# A Nanobody Loop on a Bacterial Prolyl Isomerase

## The aromatic patch and the loop that meets it

The target's only tryptophan is the landmark of this site. It shares an aromatic patch with two phenylalanines and a tyrosine, and a proline from the binder rests against all four. The target is a bacterial peptidyl-prolyl cis-trans isomerase, an enzyme that helps proline-containing chains change shape. The binder is a nanobody, a single antibody domain. Every structure here is a computed model, and every verdict is a judgment made from such models, not a laboratory measurement.

Target sequence: MSTISDVSSKAFTQNPYNQGIKNAAEGKKFLEENKHKSEVETTESGLQYKVIKKGSGRNPKASDEVEVHYRGTLLNGQEFDSSYQRNKSTTFKLDQVIAGWTEGLQKMSKGSKFEFYIPPELAYGKMGTMGKIGPNATLIFEVELLDIKH

Starting binder sequence: QVQLVESGGGLVQAGDSLRVSCAGSGFTFSSYLMGWFRQAPGKEREFVASISRDGSTDYADSVRGRFTISRDNAESMMYLQMNSLKPEDTAVYYCAASGNRDGTRFLSPSKFYWGQGTQVTVSS

Structure prediction before any mutation:
């Protein structure tokens, strides 16, 4: 009886479908708690963000390219990508990134730095993506907007 | 609409070679970073190889020296030649494309386009 229960529990939590259920639950809890922090704003889409540093001038449009420094982590603190680790800024076409970035960076002006808390619906959803980003993962991005290229 | 279709998977013996292909459509193939990822049962999808617009390549350490990625921009095709196959190479192999890139590096905030995958099974 104990062995059957143990095997079922381990199999349940290790397969990708059940990892997605766990990730979704942890993400919902995190985002519900996080939205009540005074420095955190929540948009109509469910994107959450915090302004770390104000910038100036215009914001990018979805059709722009943006030059950034960024760092991405999972809720457990595991880093999955960072331009700081490469010592080189990165340029993105803003209409070819995850929806949370497309929306979020349009709230930034040049020189600003935001932290984004991106629910999976605005990131990689049920499928996840390469490497460490599994199904239904909530993502944290720290983004510094260095330049807007039209 | 971006579409990626893998083909060429199958069952082979350890030590054999196999070539998988990816056909791309719905985008300017030559301007995209292309790559191969694989996913074994119960494991994360892992990087295998990438090839930049200018033909520069990168490989995971586990396949370096055994696998060769290539692209034919005129035909909108990408290939993975897999030599000296091992049972641990057993996985679904996925073609990937991204319009955002840093040389041969896929960038995590990017949209990634994926094929449906092709199964490669290497028996001992």
């Amino acid at each position: 009886m104990s062995t059957i229960s143990d095997v079922s529990s381990k199999a349940f939590t290790q397969n990708p479908y059940n990892q997605g259920i766990k990730n979704a639950a942890e993400g919902k809890k995190f985002l519900e708690e996080n939205k009540h922090k005074s420095e955190v704003e929540t948009t109509e889409s469910g994107l959450q963000y915090k302004v770390i540093k104000k910038g100036s001038g215009r914001n990018p449009k979805a059709s722009d390219e943006v030059e950034v420094h960024y760092r991405g982590t999972l809720l457990n603190g595991q880093e999955f990508d960072s331009s700081y680790q490469r010592n080189k800024s990165t340029t993105f076409k803003l209409d070819q990134v995850i929806a949370g970035w497309t929306e979020g960076l349009q709230k930034m002006s040049k020189g600003s730095k935001f932290e984004f808390y991106i629910p999976p619906e605005l990131a990689y959803g049920k499928m996840g993506t390469m490497g460490k980003i599994g199904p239904n993962a909530t993502l944290i991005f720290e983004v510094e907007l260095l330049d807007i290229k039209h | 609409q971006v579409q990626l279709v893998e083909s060429g998977g199958g069952l082979v013996q350890a030590g054999d070679s196999l070539r998988v292909s990816c056909a791309g459509s719905g985008f300017t193939f030559s301007s995209y970073l292309m790559g191969w990822f694989r996913q074994a049962p119960g494991k994360e999808r892992e990087f295998v190889a990438s090839i930049s617009r200018d033909g520069s390549t990168d490989y995971a350490d586990s396949v370096r020296g055994r696998f060769t990625i290539s692209r034919d921009n005129a035909e909108s095709m990408m290939y993975l030649q897999m030599n000296s196959l091992k049972p641990e190479d057993t996985a679904v192999y996925y073609c990937a494309a991204s319009g955002n890139r840093d040389g041969t590096r896929f960038l995590s905030p990017s949209k990634f386009y994926w094929g449906q995958g092709t199964q490669v099974t290497v028996s001992s």

Numbering runs sequentially along each chain, not by an antibody scheme. The landmark is target Trp101, and its aromatic neighbors are target Tyr70, Phe92 and Phe141. The binder's third loop, CDR3, does most of the work: Pro109 sits on the patch, Leu107 packs against target Thr90 and Phe92, and Asn100 reaches the target's main chain. This starting design is the first baseline. Each candidate below changes the current baseline, which is replaced only when a candidate is predicted to do better.

## The charged edge: target Arg86, Lys88 and Lys93

The first candidate puts proline in place of Asp102 in CDR3. On this target, that is a probable impairment, so the baseline stays. Asp102 forms salt bridges with target Arg86 and Lys88, while Pro102 has no steady contact. The likely reason is simple: proline has no charge to offer two basic residues.

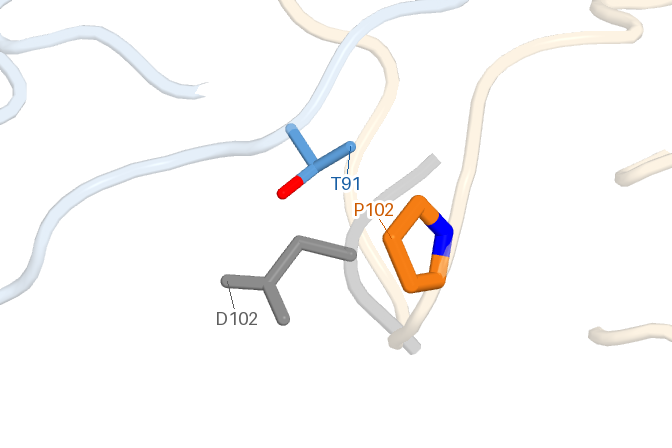
Proline in place of binder Asp102, near target Thr91, with the old side chain gray, the new one orange, target residues blue, and the old binder laid onto the new pose. These views use one predicted model apiece and draw its polar contacts as dashes; the text follows the consensus of the predictions, so the two can differ.

Next come two CDR3 swaps together, methionine in place of Asn100 and phenylalanine in place of Leu107. The predicted verdict on the pair is detrimental, and the baseline is kept. Asn100 packs on target Phe92 and Lys93 and hydrogen-bonds to the backbones of Lys93 and Gln96; Met100 keeps only the Phe92 contact. Phe107 holds Leu107's contacts and adds target Arg86, yet Asp102 loses its bridge to that arginine. Methionine's nonpolar side chain probably cannot replace the lost hydrogen bonds, but the pair doesn't show which swap costs more.

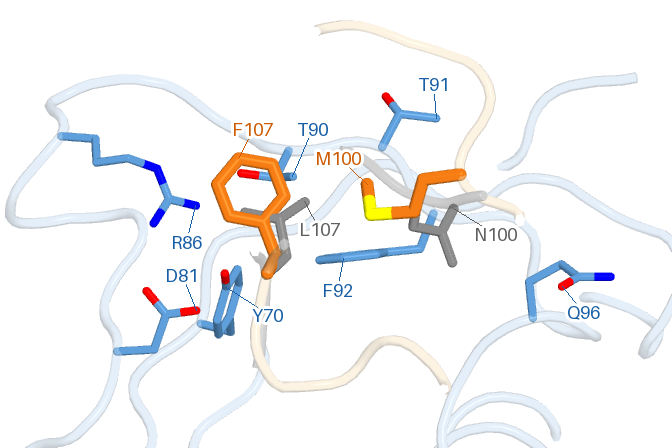
Methionine in place of binder Asn100 and phenylalanine in place of Leu107, with target Arg86, Thr90, Phe92 and Gln96 among the residues drawn.

The next candidate carries glutamine in place of Asn100 and tyrosine in place of Arg105. Relative to the baseline, the pair is likely detrimental to binding the target, and it is set aside. Neither new side chain keeps a steady contact. Arg105 had packed on target Arg86 despite their like charges, so removing it might have looked harmless. Binder Arg101 gains a salt bridge with target Glu65, but Asp102 loses its bridge to Arg86. Glutamine is polar like asparagine but longer, and that extra length may not suit this spot.

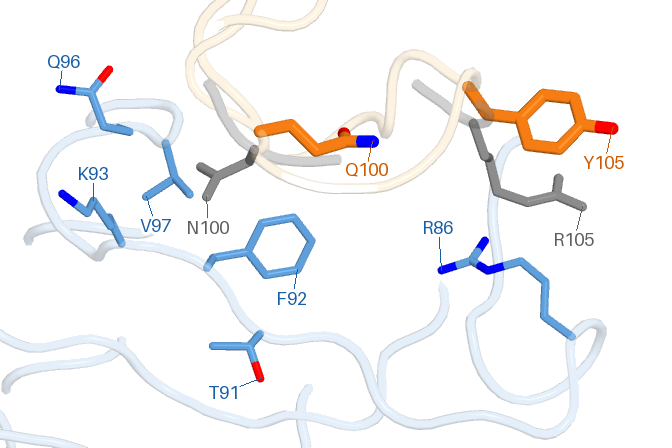
Glutamine in place of binder Asn100 and tyrosine in place of Arg105, near target Arg86, Phe92, Lys93 and Gln96.

Position 100 changes again, now to leucine, with asparagine in place of Leu107. This candidate is predicted to engage the target far less strongly than the baseline does, and the baseline stands. Leu100 touches only target Phe92, and Asn107 trades its greasy contacts for a hydrogen bond to target Thr129. The whole pose shifts, and Phe112 no longer packs on target Met130. Between them, the swaps put a nonpolar residue where a polar one worked and a polar residue where a nonpolar one did, a plausible reason for the large drop.

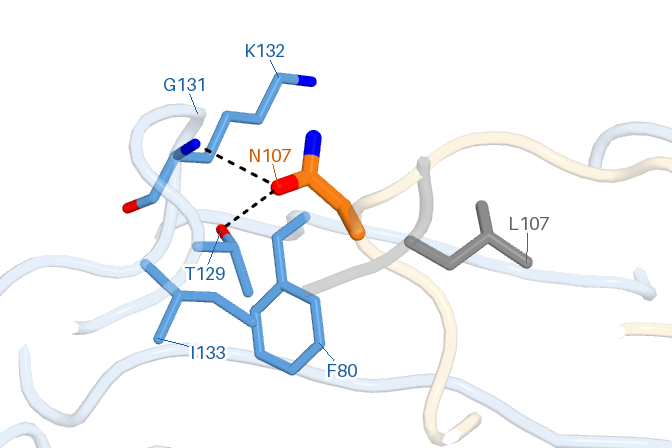
Asparagine in place of binder Leu107, near target Phe80, Thr129 and Ile133, with the old binder laid onto the new pose.

## The loop's far arm: target Asp81 and Tyr124

Ser110 hydrogen-bonds through its own backbone to target Tyr124. The candidate with glutamine in its place is predicted to bind more weakly than the baseline, which carries on unchanged. Gln110 keeps that hydrogen bond and even packs on target Phe92. Meanwhile, Asn100 loses its Phe92 contact and both of its hydrogen bonds. The larger side chain may be crowding Asn100 out.

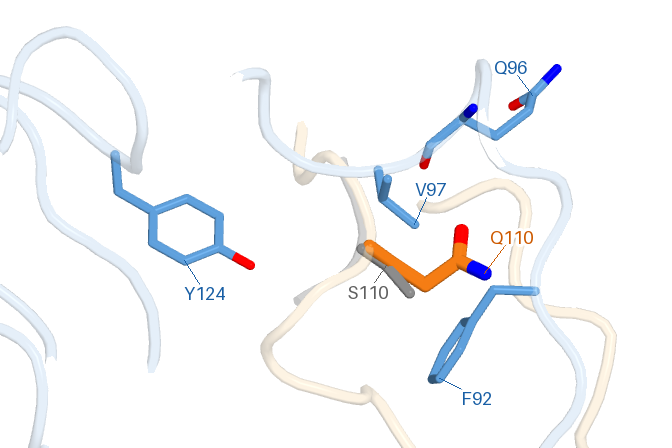
Glutamine in place of binder Ser110, near target Phe92, Gln96, Val97 and Tyr124.

Ser108 packs on target Phe80 and Asp81, and its backbone hydrogen-bonds to Asp81 and Tyr124. Carrying aspartate here instead, the binder is expected to bind far worse than the baseline, so serine remains. The modelled pose is a different one, with Asp108 now beside target Gln96 and Val97. Repulsion between two negative charges, Asp108 and target Asp81, is a reasonable inference.

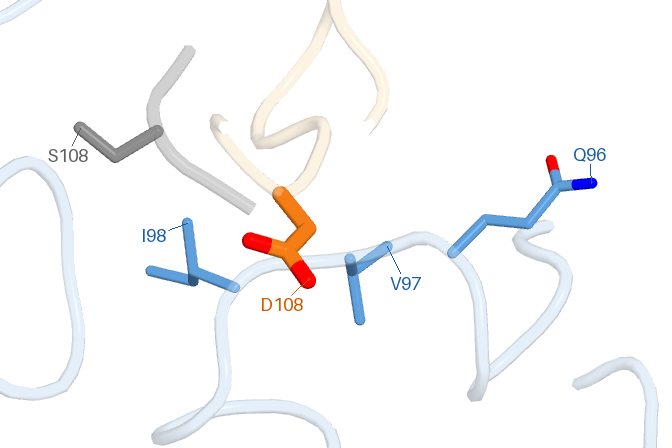
Aspartate in place of binder Ser108, near target Gln96, Val97 and Ile98, with the old binder laid onto the new pose.

Now threonine replaces Ser110 while proline replaces Phe112, which packs on target Tyr124, Thr129 and Met130. On the target, the pair is a probable impairment, and neither swap is kept. Thr110 retains the Tyr124 hydrogen bond and adds packing on Phe92, but Pro112 has no steady contact. Asn100 also loses its hydrogen bonds. Proline is smaller than phenylalanine and not aromatic, which may explain the lost packing, though the two swaps cannot be separated.

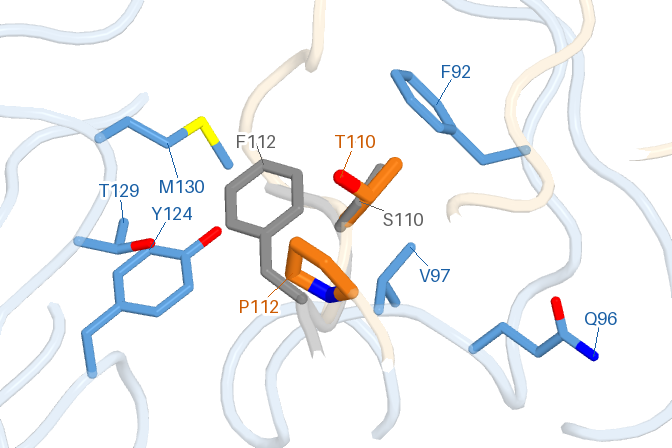
Threonine in place of binder Ser110 and proline in place of Phe112, near target Phe92, Tyr124, Thr129 and Met130.

## Target Thr90, Phe92 and Gln96

Phenylalanine in place of Leu107 returns, this time alone. The predicted verdict is detrimental, and leucine stays in the baseline. As before, Phe107 gains packing on target Arg86, while Asp102 loses its bridge to the same residue. Lys111 also loses a hydrogen bond to the backbone of target Asp95. The bulkier ring probably disturbs its neighbors more than its added contact repays. This solo test shows that the swap is unfavorable without any change at Asn100.

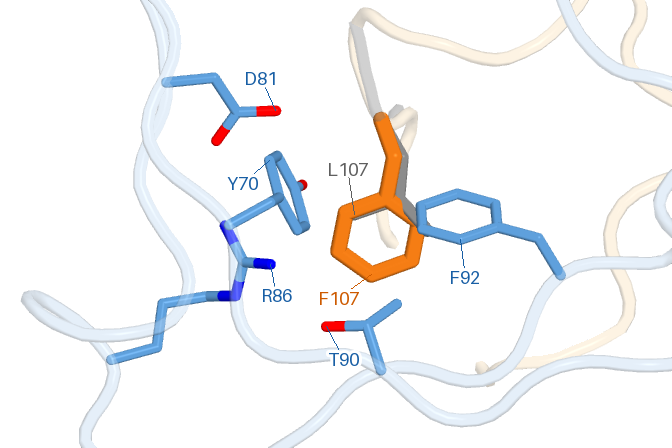
Phenylalanine in place of binder Leu107, near target Arg86, Thr90 and Phe92.

The next candidate reaches into the first loop, CDR1, with tryptophan in place of Tyr32, and pairs it with alanine in place of Gly99 in CDR3. Relative to the baseline, the pair is likely beneficial for binding the target, and it becomes the new baseline. Tyr32 and Gly99 each made only marginal contact with target Gln96; Trp32 and Ala99 both pack on it. Larger side chains offer more surface here, a likely reason for the gain, though the credit cannot be divided. Phe106 loses its packing on target Met130 in the process.

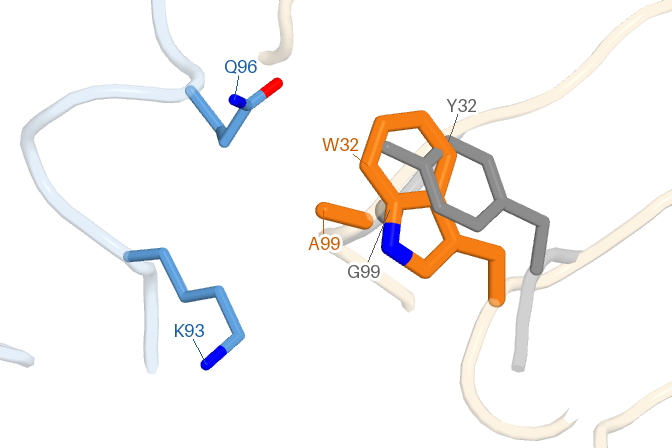
Tryptophan in place of binder Tyr32 and alanine in place of Gly99, near target Lys93 and Gln96.

## The aromatic patch and the loop around target Met130

One candidate restores tyrosine in place of Trp32 and puts tryptophan in place of Pro109. It is predicted to engage the target far less strongly than the baseline, which keeps Trp32 and Pro109. Tyr32 has no steady contact, and Trp109 leaves the aromatic patch for target Val97. The pose shifts, and Asn100 loses its contacts. Tryptophan may simply be too large for proline's place, but the reversal at position 32 clouds the reading.

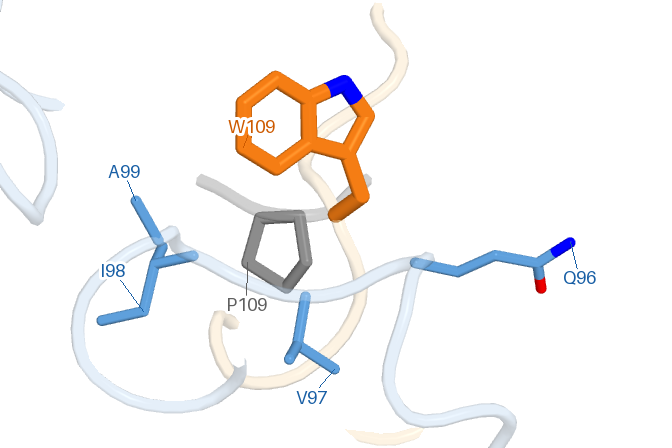
Tryptophan in place of binder Pro109, near target Gln96, Val97 and Ile98, with the old binder laid onto the new pose.

Glutamate in place of Leu107 comes next. This binder is expected to bind much more weakly than the baseline, so leucine holds its place. Glu107 finds a hydrogen bond to the backbone of target Lys132 and packs on that residue, but it gives up Thr90 and Phe92, and the pose shifts. A charged side chain is probably a poor match for the greasy contact with Phe92.

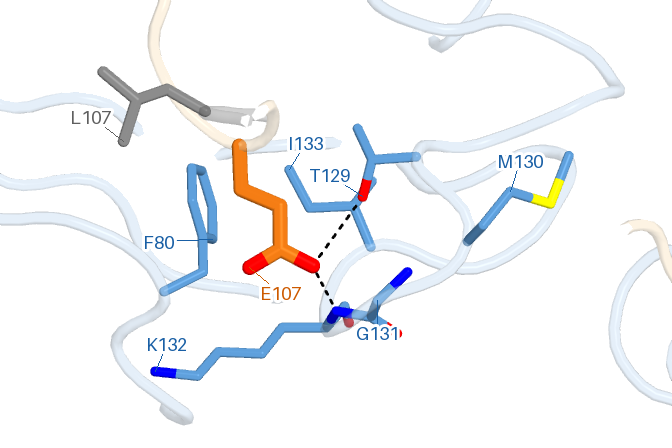
Glutamate in place of binder Leu107, near target Phe80, Met130 and Lys132, with the old binder laid onto the new pose.

Another candidate pairs serine in place of Asn100 with isoleucine in place of Pro109. Carrying both, the binder is predicted to bind far worse than the baseline, and neither swap is retained. Ile109 keeps all four aromatic contacts and adds target Val97, so lost packing there is not the explanation. Ser100, however, has no steady contact. Its shorter side chain may not reach what Asn100 did, though the pairing leaves Ile109's share unknown.

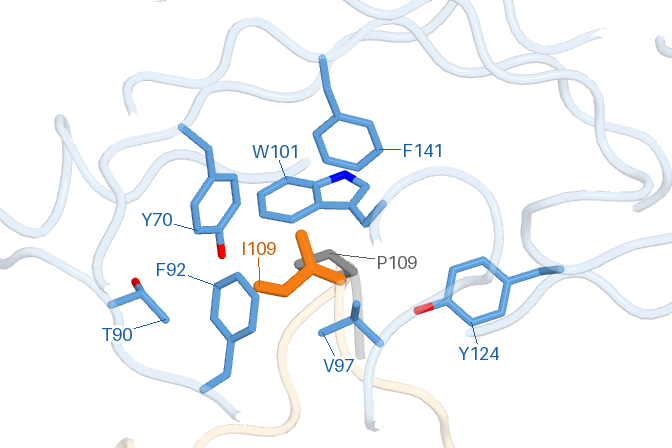
Isoleucine in place of binder Pro109, near target Tyr70, Phe92, Trp101 and Phe141.

Threonine in place of Phe106 then arrives with histidine in place of Leu107. On the target, this is a probable impairment, and a large one; the baseline is unchanged. Thr106 makes only marginal contact with target Asp81, and His107 moves to target Ile133 as the pose shifts. Asn100 also loses Phe92. Histidine is more polar than leucine, which may weaken the hold on Phe92, but Phe106 changes too.

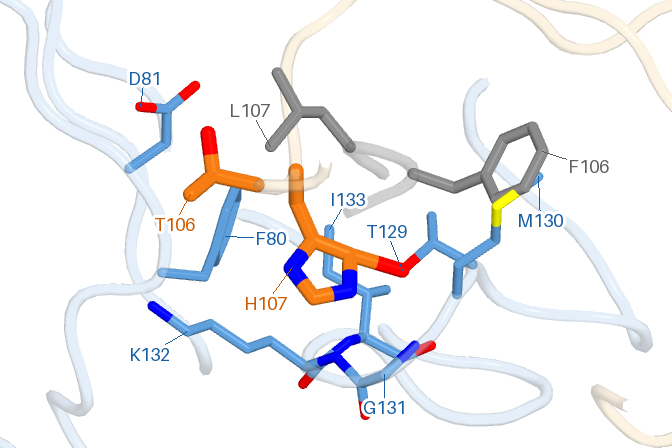
Threonine in place of binder Phe106 and histidine in place of Leu107, near target Asp81, Met130 and Ile133, with the old binder laid onto the new pose.

The next swap is glycine in place of Pro109, on its own. The predicted verdict is beneficial, and Gly109 enters the baseline. This is surprising, because the packing on target Tyr70, Phe92, Trp101 and Phe141 disappears. The backbone hydrogen bond to target Ile98 survives, another forms to Tyr124, and binder Phe106 and Trp114 now pack on Met130. Glycine's flexibility may let the loop settle better, but the contacts do not prove it.

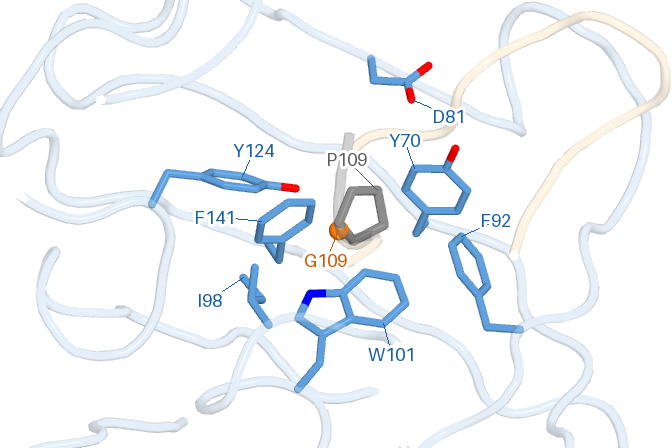
Glycine in place of binder Pro109, near target Tyr70, Phe92, Ile98, Trp101 and Tyr124.

## Back along CDR3: target Phe92, Asp81 and Tyr124

Threonine replaces both Asn100 and Phe112 in the next candidate. Relative to the baseline, the pair is likely to be strongly detrimental to binding the target, and both original residues stay. Thr100 has no steady contact, and Thr112 makes only marginal contact with target Thr129. Asp102 also loses its bridge to Lys88. Threonine lacks phenylalanine's aromatic bulk, a probable part of the loss, but the swaps remain entangled.

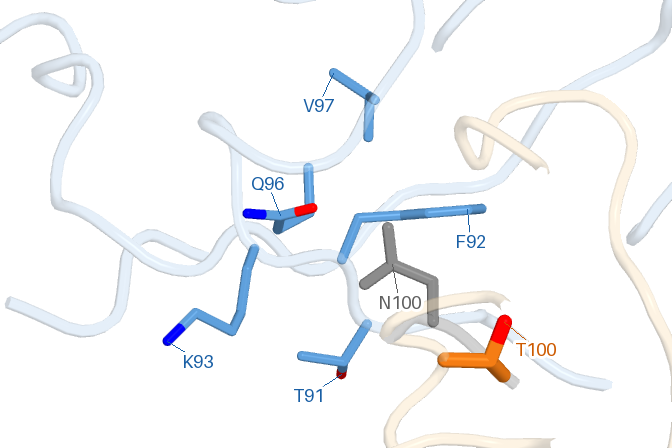
Threonine in place of binder Asn100, near target Phe92, Lys93 and Gln96.

Position 108 comes up again, now with lysine in place of Ser108. This candidate is predicted to engage the target more strongly than the baseline does, and it takes over as the baseline. Lys108 keeps the contacts with target Phe80 and Asp81, including the backbone hydrogen bond, and adds packing on Met130 and Ile133. Asn100 loses its packing on Lys93. A longer side chain, with a positive charge near Asp81, plausibly accounts for the gain.

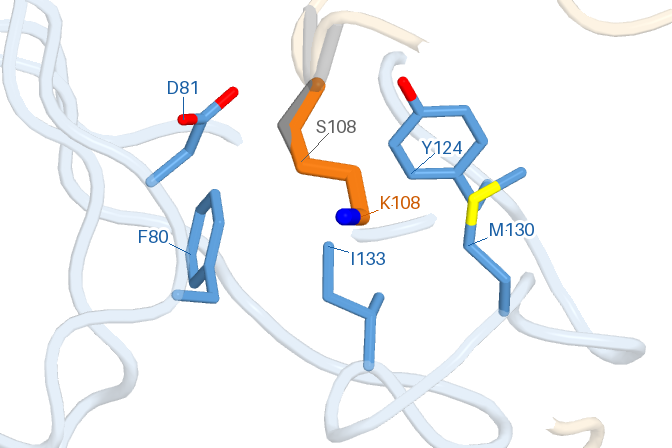
Lysine in place of binder Ser108, near target Phe80, Asp81, Met130 and Ile133.

Finally, aspartate takes the place of Ser110. This binder is expected to bind far more weakly than the baseline, so serine stays. The model does not settle on a trustworthy placement, so there are no new contacts to interpret and the cause remains open.

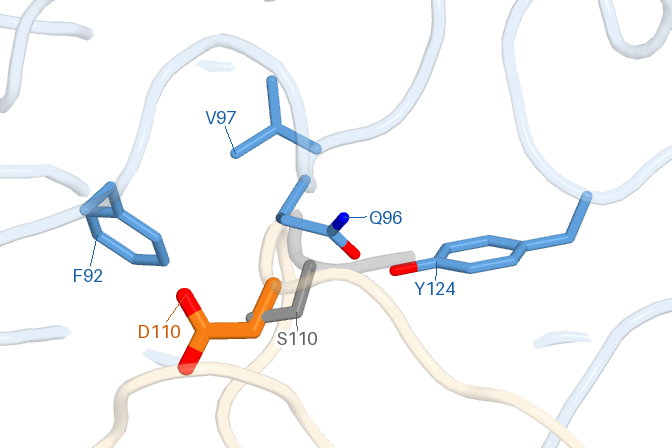
Aspartate in place of binder Ser110, laid onto the earlier design's pose near target Phe92, Gln96, Val97 and Tyr124.

## The complete interface

The best design overall is the baseline that carries Trp32, Ala99, Lys108 and Gly109. It is predicted to bind far better than the starting design, and its modelled interface is confident.

Final binder sequence: QVQLVESGGGLVQAGDSLRVSCAGSGFTFSSWLMGWFRQAPGKEREFVASISRDGSTDYADSVRGRFTISRDNAESMMYLQMNSLKPEDTAVYYCAASANRDGTRFLKGSKFYWGQGTQVTVSS

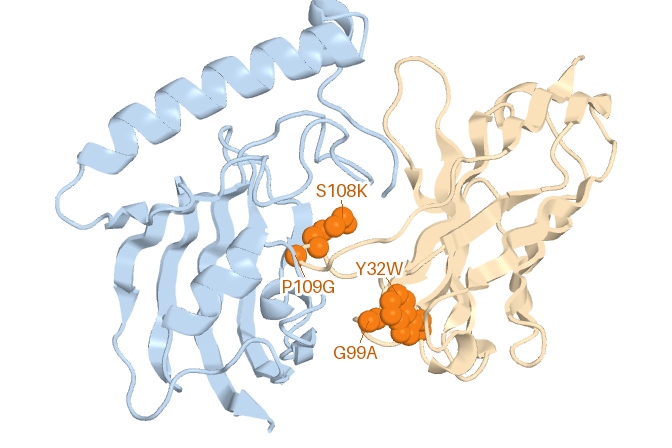
The whole final complex, with the target pale blue, the binder pale orange, and the side chains that differ from the start shown as orange spheres.

## What this target wants from a binder

The predictions favor a CDR3 that matches each part of the site in kind. Facing target Arg86 and Lys88, they favor an acid at position 102. At position 107, leucine suits Thr90 and Phe92: phenylalanine and glutamate both do worse alone, and asparagine and histidine do worse in pairs. At position 100, asparagine outlasts methionine, glutamine, leucine, serine and threonine, though each was tried alongside another swap.

Near target Asp81, a long, positively charged lysine at position 108 is favored and aspartate is not. Position 109 favors small, flexible glycine; tryptophan and isoleucine fare badly there, but only in pairs. So filling the aromatic patch around Trp101 is not essential in these models. Ser110 is best left small, since glutamine and aspartate both hurt alone. An aromatic residue at 112 appears useful against Tyr124, Thr129 and Met130, with the caution that its replacements also came in pairs. Around Gln96, Trp32 and Ala99 are favored together.

The clearest thing to avoid is a misplaced negative charge. An acid suits position 102, but at 107, 108 or 110 each single acidic swap is predicted to be far worse. Extra contact is no guarantee either: Phe107 and Gln110 both gain packing, yet their neighbors lose interactions and the predicted binding falls.